Engineer: A histidine stands out at this site, in a loop near the target's C terminus, with a ring that can both pack and hydrogen-bond. The target is a cupin domain-containing protein from uncultured Shewanella sp., and the design is a 90-residue minibinder.

Target sequence: MNISISSLLLVFYFFFNSYAYAQSSEAKQQGIAVDVITQSDISWDGSPLPSYPTGQPEVTILKITIQPGVSLPIHEHPYINAGILTKGQLTVVREDNGKTLHLKAGDSITELVNIWHYGKNEGKTPAEIIVFYAGVKGKPVTILEKNQKHTSP

Starting binder: SSESEEQTEEEREVEAEQLERLEEIREVIERIKRAREEGGGEGEEEEEELRAELRQMVAWFMFVVAQNGDLSPATKARLREKLKEVEELL

Modelled complex:
Amino acid sequence: MNISISSLLLVFYFFFNSYAYAQSSEAKQQGIAVDVITQSDISWDGSPLPSYPTGQPEVTILKITIQPGVSLPIHEHPYINAGILTKGQLTVVREDNGKTLHLKAGDSITELVNIWHYGKNEGKTPAEIIVFYAGVKGKPVTILEKNQKHTSP
Amino acid sequence: SSESEEQTEEEREVEAEQLERLEEIREVIERIKRAREEGGGEGEEEEEELRAELRQMVAWFMFVVAQNGDLSPATKARLREKLKEVEELL
Repeated sequence: MNISISSLLLVFYFFFNSYAYAQSSEAKQQGIAVDVITQSDISWDGSPLPSYPTGQPEVTILKITIQPGVSLPIHEHPYINAGILTKGQLTVVREDNGKTLHLKAGDSITELVNIWHYGKNEGKTPAEIIVFYAGVKGKPVTILEKNQKHTSP
Repeated sequence: SSESEEQTEEEREVEAEQLERLEEIREVIERIKRAREEGGGEGEEEEEELRAELRQMVAWFMFVVAQNGDLSPATKARLREKLKEVEELL
């Protein structure tokens, strides 16, 4: 099968222009754009989310910065919580079975509830995550696992 | 007023653990200073390892202070200030 140089250039031209047209069409959108980042009734490991608690609600939003190579203490959250990683990368590990989620900037997480886990920054730059907690007034959103005096093996 | 002057047993235990961690952080900072004074390849390698250890210890300290429900706001503020003073030794 012999393809002339002119035929090959024409095929490349069509592919290149189709790609450029798609990008241009997206840029012409006006007004409001709504994208669903996440919608879930389960945590990232497949565990079902619990019912909403009773009591006076208290919303907490944390911005957490994790330096390269740092592992956070093992902890759990008694309330539904979700976040978005805004910078870097973050690895989240379920403690009892090692199940792991890898996040890059822009990714969301529907976090574990009442399940021990930790996060670690295996990257070379700081990680930054914004996390929303749907808590109850006067109750902590994070519970630390006891007997964690030494984090480095 | 009397409530503001009293701590629970749980709060005292957590605070004591955090003060112990501050001492460990102080010790690592002193080791960093010695490694920096040595210089060269040996000193630079040791300093880099100690700084990684320091980052881990500080992260643990701050996570507990920020997240532990047994600590009062006054105790959290005191612990944050103490960490700041220790870090300034470096």

Analyst: The structures and binding effects are all computed, not measured, and may be mistaken.

Engineer: What does Q56→L do in the binder's second helix?

Analyst: It brings a large predicted loss. Q56 hydrogen-bonds to the backbone of target S71, and with leucine there is no reliable pose. Leucine's side chain cannot make that bond, which may leave a backbone group without a partner.

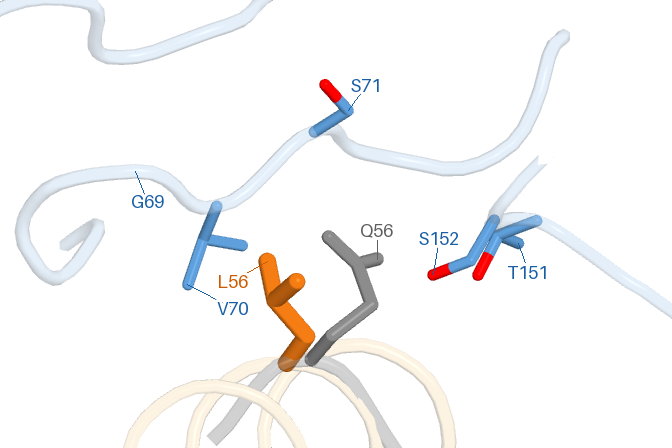
Q56→L overlaid on the earlier pose near target V70 and S71, with the old side chain gray, the new one orange and target residues blue. In every panel, a dashed line is a polar contact in that particular model; the text follows the consensus of the predictions, so the two can differ.

Engineer: And Q56→N with A59→I, in the same helix?

Analyst: That design is predicted to bind more weakly than the start, and its placement is uncertain. Asparagine keeps the amide but may be too short to reach target S71. Isoleucine may crowd target V70, where the small A59 rests. Either could be responsible.

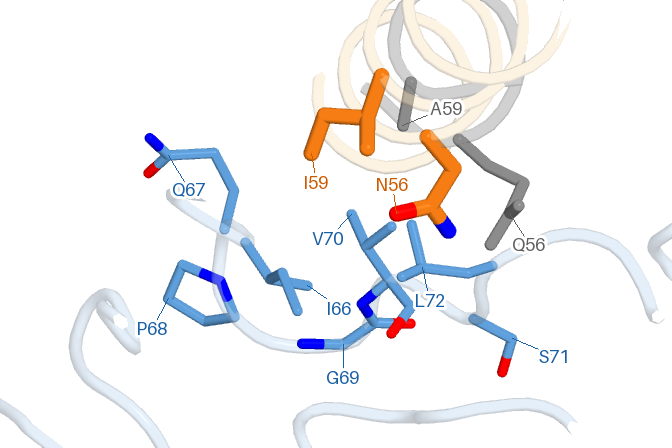
Q56→N and A59→I overlaid on the earlier pose, near target V70 and S71.

Engineer: What about V64→L, further along?

Analyst: Predicted affinity is essentially unchanged. Valine packs against target L144, and leucine reaches target P73 as well, without evident benefit. Either hydrophobic side chain seems to fit, and V64 stays.

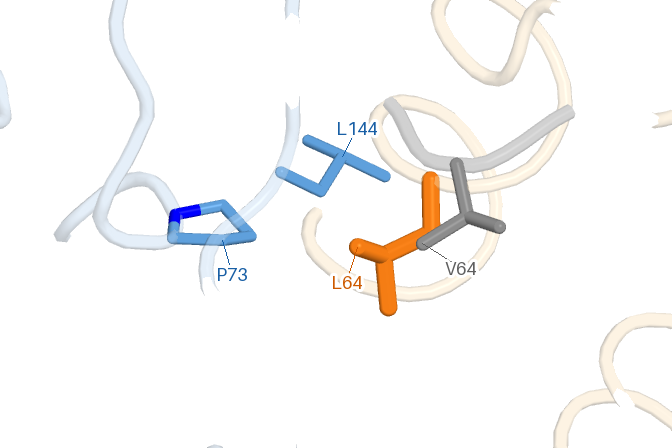
V64→L beside target P73 and L144.

Engineer: How does Q56→S fare with W60→N?

Analyst: It scores below the start, with no dependable binding arrangement. Serine is probably too short for the bond to target S71, and asparagine lacks the broad ring that W60 lays against target P73 and Q148. The two effects cannot be separated here.

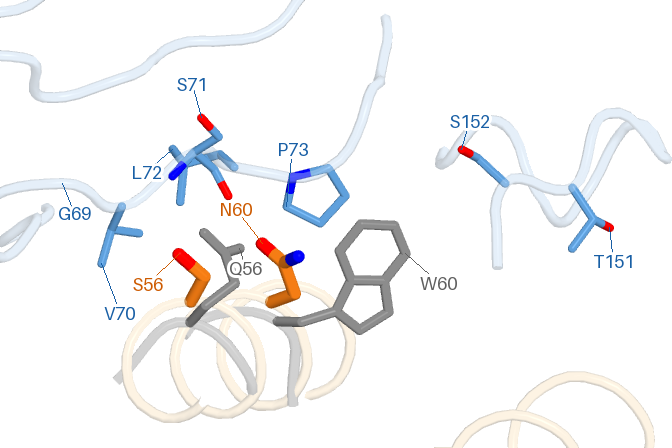
W60→N and Q56→S near target S71, L72 and P73.

Engineer: What happens with F63→A?

Analyst: Predicted affinity is far lower. The binder's phenylalanine sits among target L72, P73, H75, T142 and L144, while the alanine design has no trustworthy pose. A methyl group presumably leaves this largely nonpolar patch unfilled.

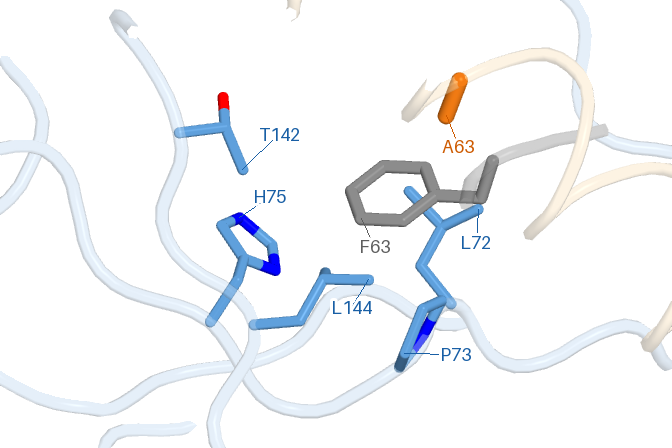
F63→A among target L72, P73, H75, T142 and L144.

Engineer: And G69→F, in the binder's loop after that helix?

Analyst: This is a predicted gain. Glycine only grazes target P140, whereas phenylalanine lies against G138, K139 and P140. A flat ring suits proline and the exposed backbone around a glycine, so it plausibly extends the buried surface. This design becomes the running best.

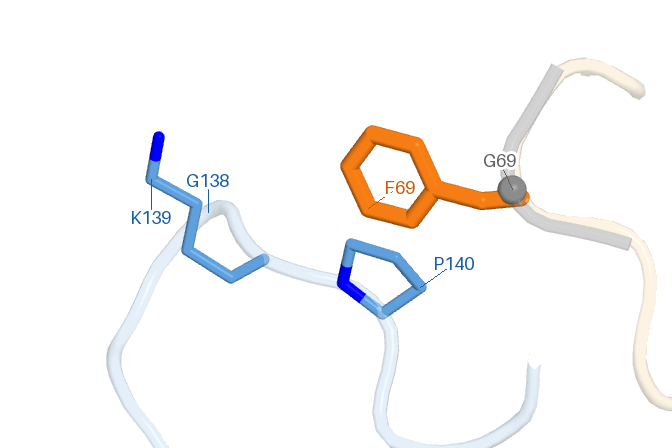
G69→F beside target G138, K139 and P140.

Engineer: With F69 in place, what does Q56→A do?

Analyst: It scores far below the running best. Glutamine both packs against target S71 and bonds to its backbone. Alanine cannot supply the bond, and no convincing pose emerges, so the added loop contact apparently cannot compensate.

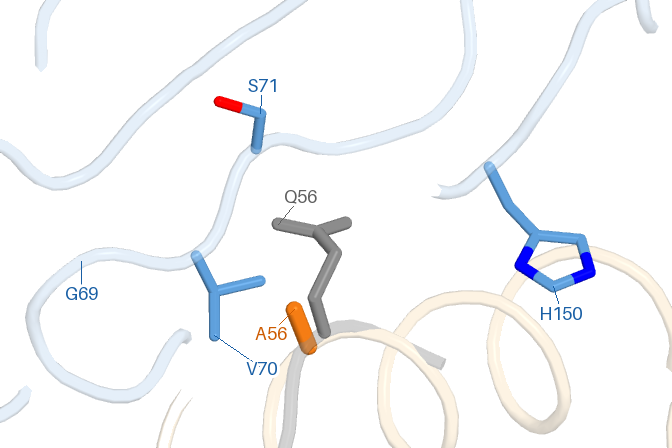
Q56→A overlaid on the earlier pose, near target S71 and H150.

Engineer: What about R21→L in the binder's first helix, with Q67→M in its second?

Analyst: The pair is predicted to bind more tightly. L21 still packs against target H150, though arginine's hydrogen bond to it is gone. M67 gives up glutamine's bond to target T142, but keeps the packing and reaches target L62 and I64. Elsewhere, the binder's Q56 stops packing on target S71, and F63 on target T142.

A flexible, nonpolar methionine may suit those aliphatic neighbors better than an amide, but neither mutation can take sole credit. Both carry forward in the running best.

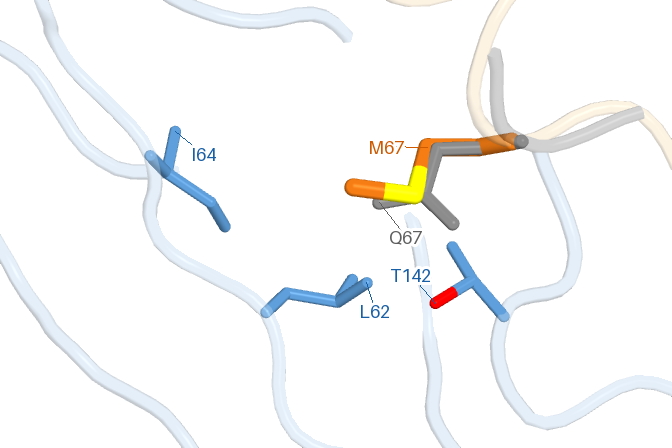
Q67→M beside target L62, I64 and T142.

Engineer: How does that design respond to W60→N and M67→T?

Analyst: With a predicted loss. Tryptophan now spans target P73, Q148, K149, H150 and S152, while asparagine only brushes the surface. Threonine keeps target T142 but falls short of L62 and I64. The binder's F63 regains target T142, but its M57 leaves target H150. Both replacements shrink the packing surface, so both may contribute.

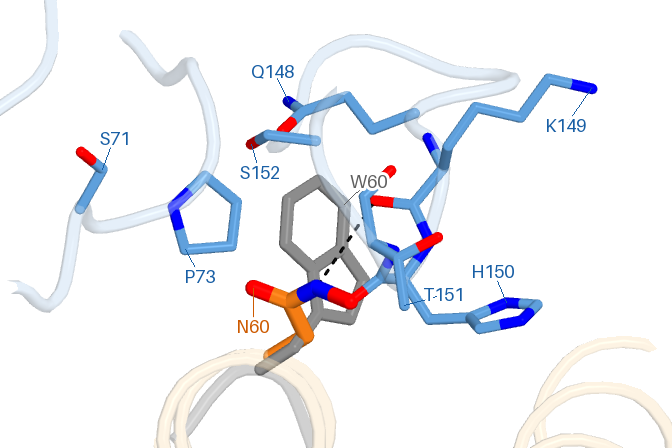
W60→N near target P73, Q148, K149 and H150.

Engineer: And Q56→L on the current running best?

Analyst: It is predicted to bind far more weakly. In the running best, glutamine bonds to the backbone of both target S71 and H150, bridging separate loop segments. Leucine again yields no credible pose, suggesting that similar bulk cannot replace the polar tip.

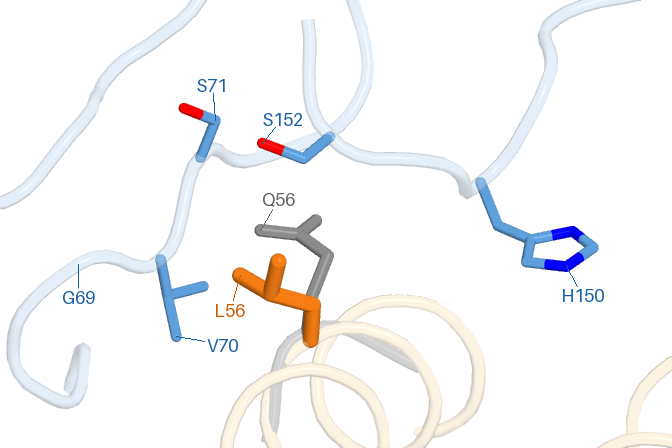
Q56→L near target S71 and H150.

Engineer: What comes of E24→K in the first helix and R55→M in the second?

Analyst: Predicted affinity is lower. E24 hydrogen-bonds to target H150, which lysine hardly reaches. Methionine packs against the target's Q67 and V70, where arginine makes only glancing contact, but the binder's M57 loses target H150. Weakened contact around that histidine may outweigh the new packing, although the pairing leaves the cause open.

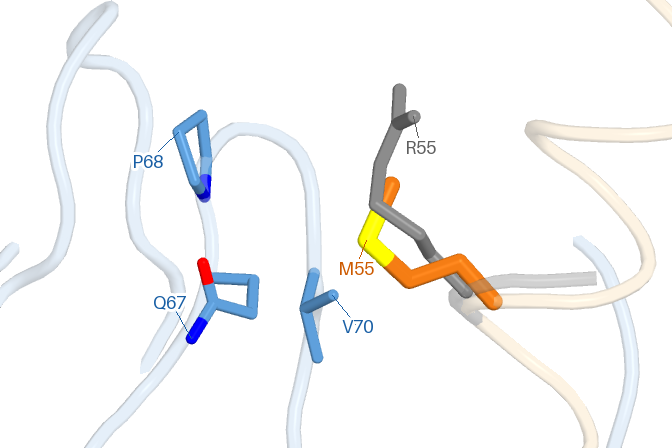
R55→M beside target Q67, P68 and V70.

Engineer: What does F69→I do in the binder's loop?

Analyst: It scores below the running best. Isoleucine keeps target P140 but loses G138 and K139. A branched side chain seems unable to cover this stretch as the ring does.

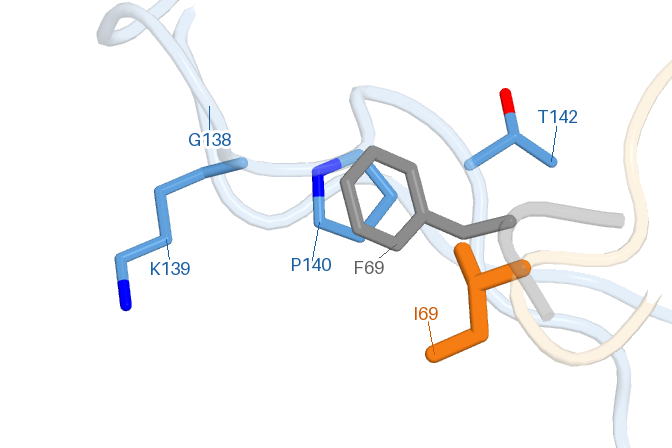
F69→I near target G138, K139 and P140.

Engineer: And F69→L?

Analyst: Here the predicted loss is large. Leucine likewise holds only target P140, which suggests that the ring's shape matters beyond its hydrophobicity. The contacts do not explain why leucine fares worse than isoleucine.

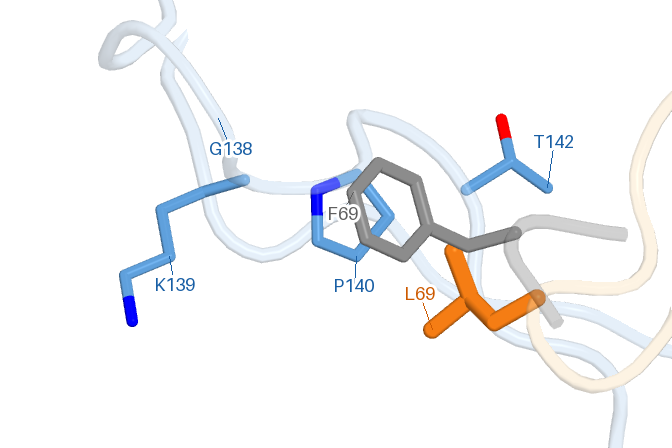
F69→L near target G138, K139 and P140.

Engineer: What about A59→G, in the second helix?

Analyst: Predicted affinity is higher. Glycine keeps little of alanine's contact with target V70, but its neighbors gain: R55 bonds to the backbone of target P68, Q56 packs against target S71 again, and W60 reaches target L72. Glycine usually costs helix stability, yet removing the methyl may let this helix settle closer. This design is now the running best.

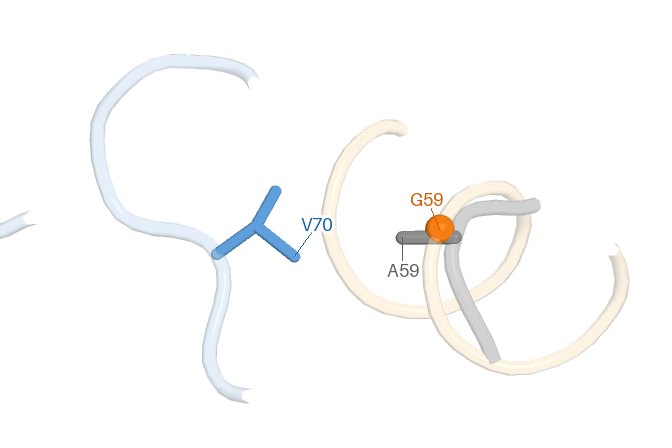
A59→G beside target V70.

Engineer: And W60→T on that design?

Analyst: It is predicted to bind more weakly. Tryptophan covers target L72, P73, Q148, K149 and H150, and threonine retains only H150. The binder's R55 loses its bond to target P68. Q56 picks up target V70, but loses its packing on S71 and its bond to H150. The large ring thus seems to position its neighbors as well as bury surface.

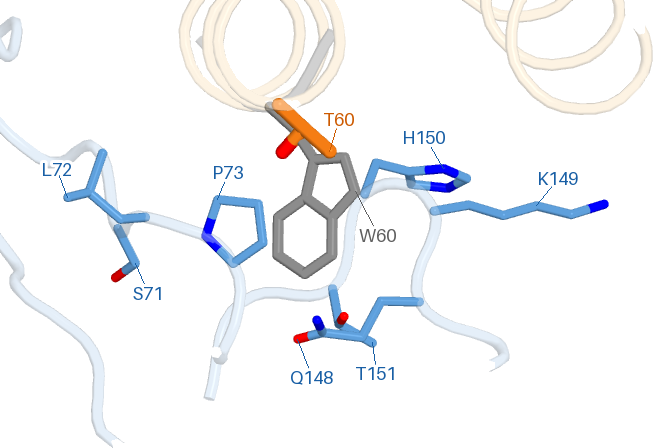
W60→T near target L72, P73, Q148, K149 and H150.

Engineer: Which design is best overall?

Analyst: The one carrying R21→L, A59→G, Q67→M and G69→F. Its predicted affinity is far higher than the start's, and its interface is modelled with confidence.

Final binder: SSESEEQTEEEREVEAEQLELLEEIREVIERIKRAREEGGGEGEEEEEELRAELRQMVGWFMFVVAMNFDLSPATKARLREKLKEVEELL

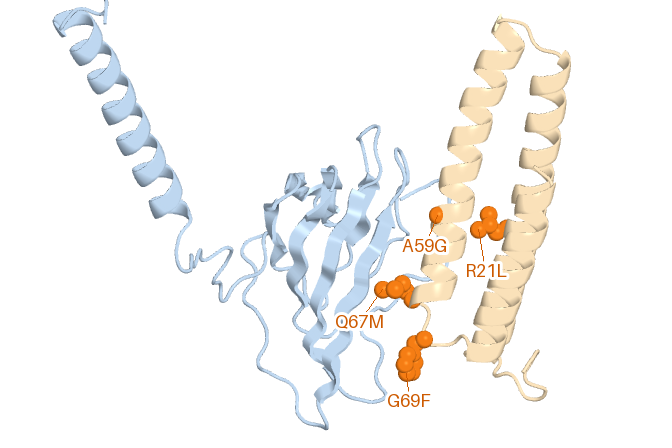
The final complex, with the target pale blue, the binder pale orange and side chains that differ from the start as orange spheres.

Engineer: So what does this target want from a binder?

Analyst: The predictions favor glutamine at binder position 56, long and polar enough to bond to the backbone of target S71 and H150. They also favor aromatic rings: W60 between target P73 and the H150 loop, F63 on the patch around target L72 and L144, and F69 across target G138 to P140. Position 59 does best with glycine, facing target V70, while position 64 accepts valine or leucine against target L144.

Evidence is less direct for L21 and E24 at target H150, R55 at target P68, and M67 by target L62 and T142, since those positions change only in pairs. On these predictions, avoid shortening Q56 or making it nonpolar, shrinking W60 or F63, and exchanging the ring of F69 for a branched aliphatic side chain.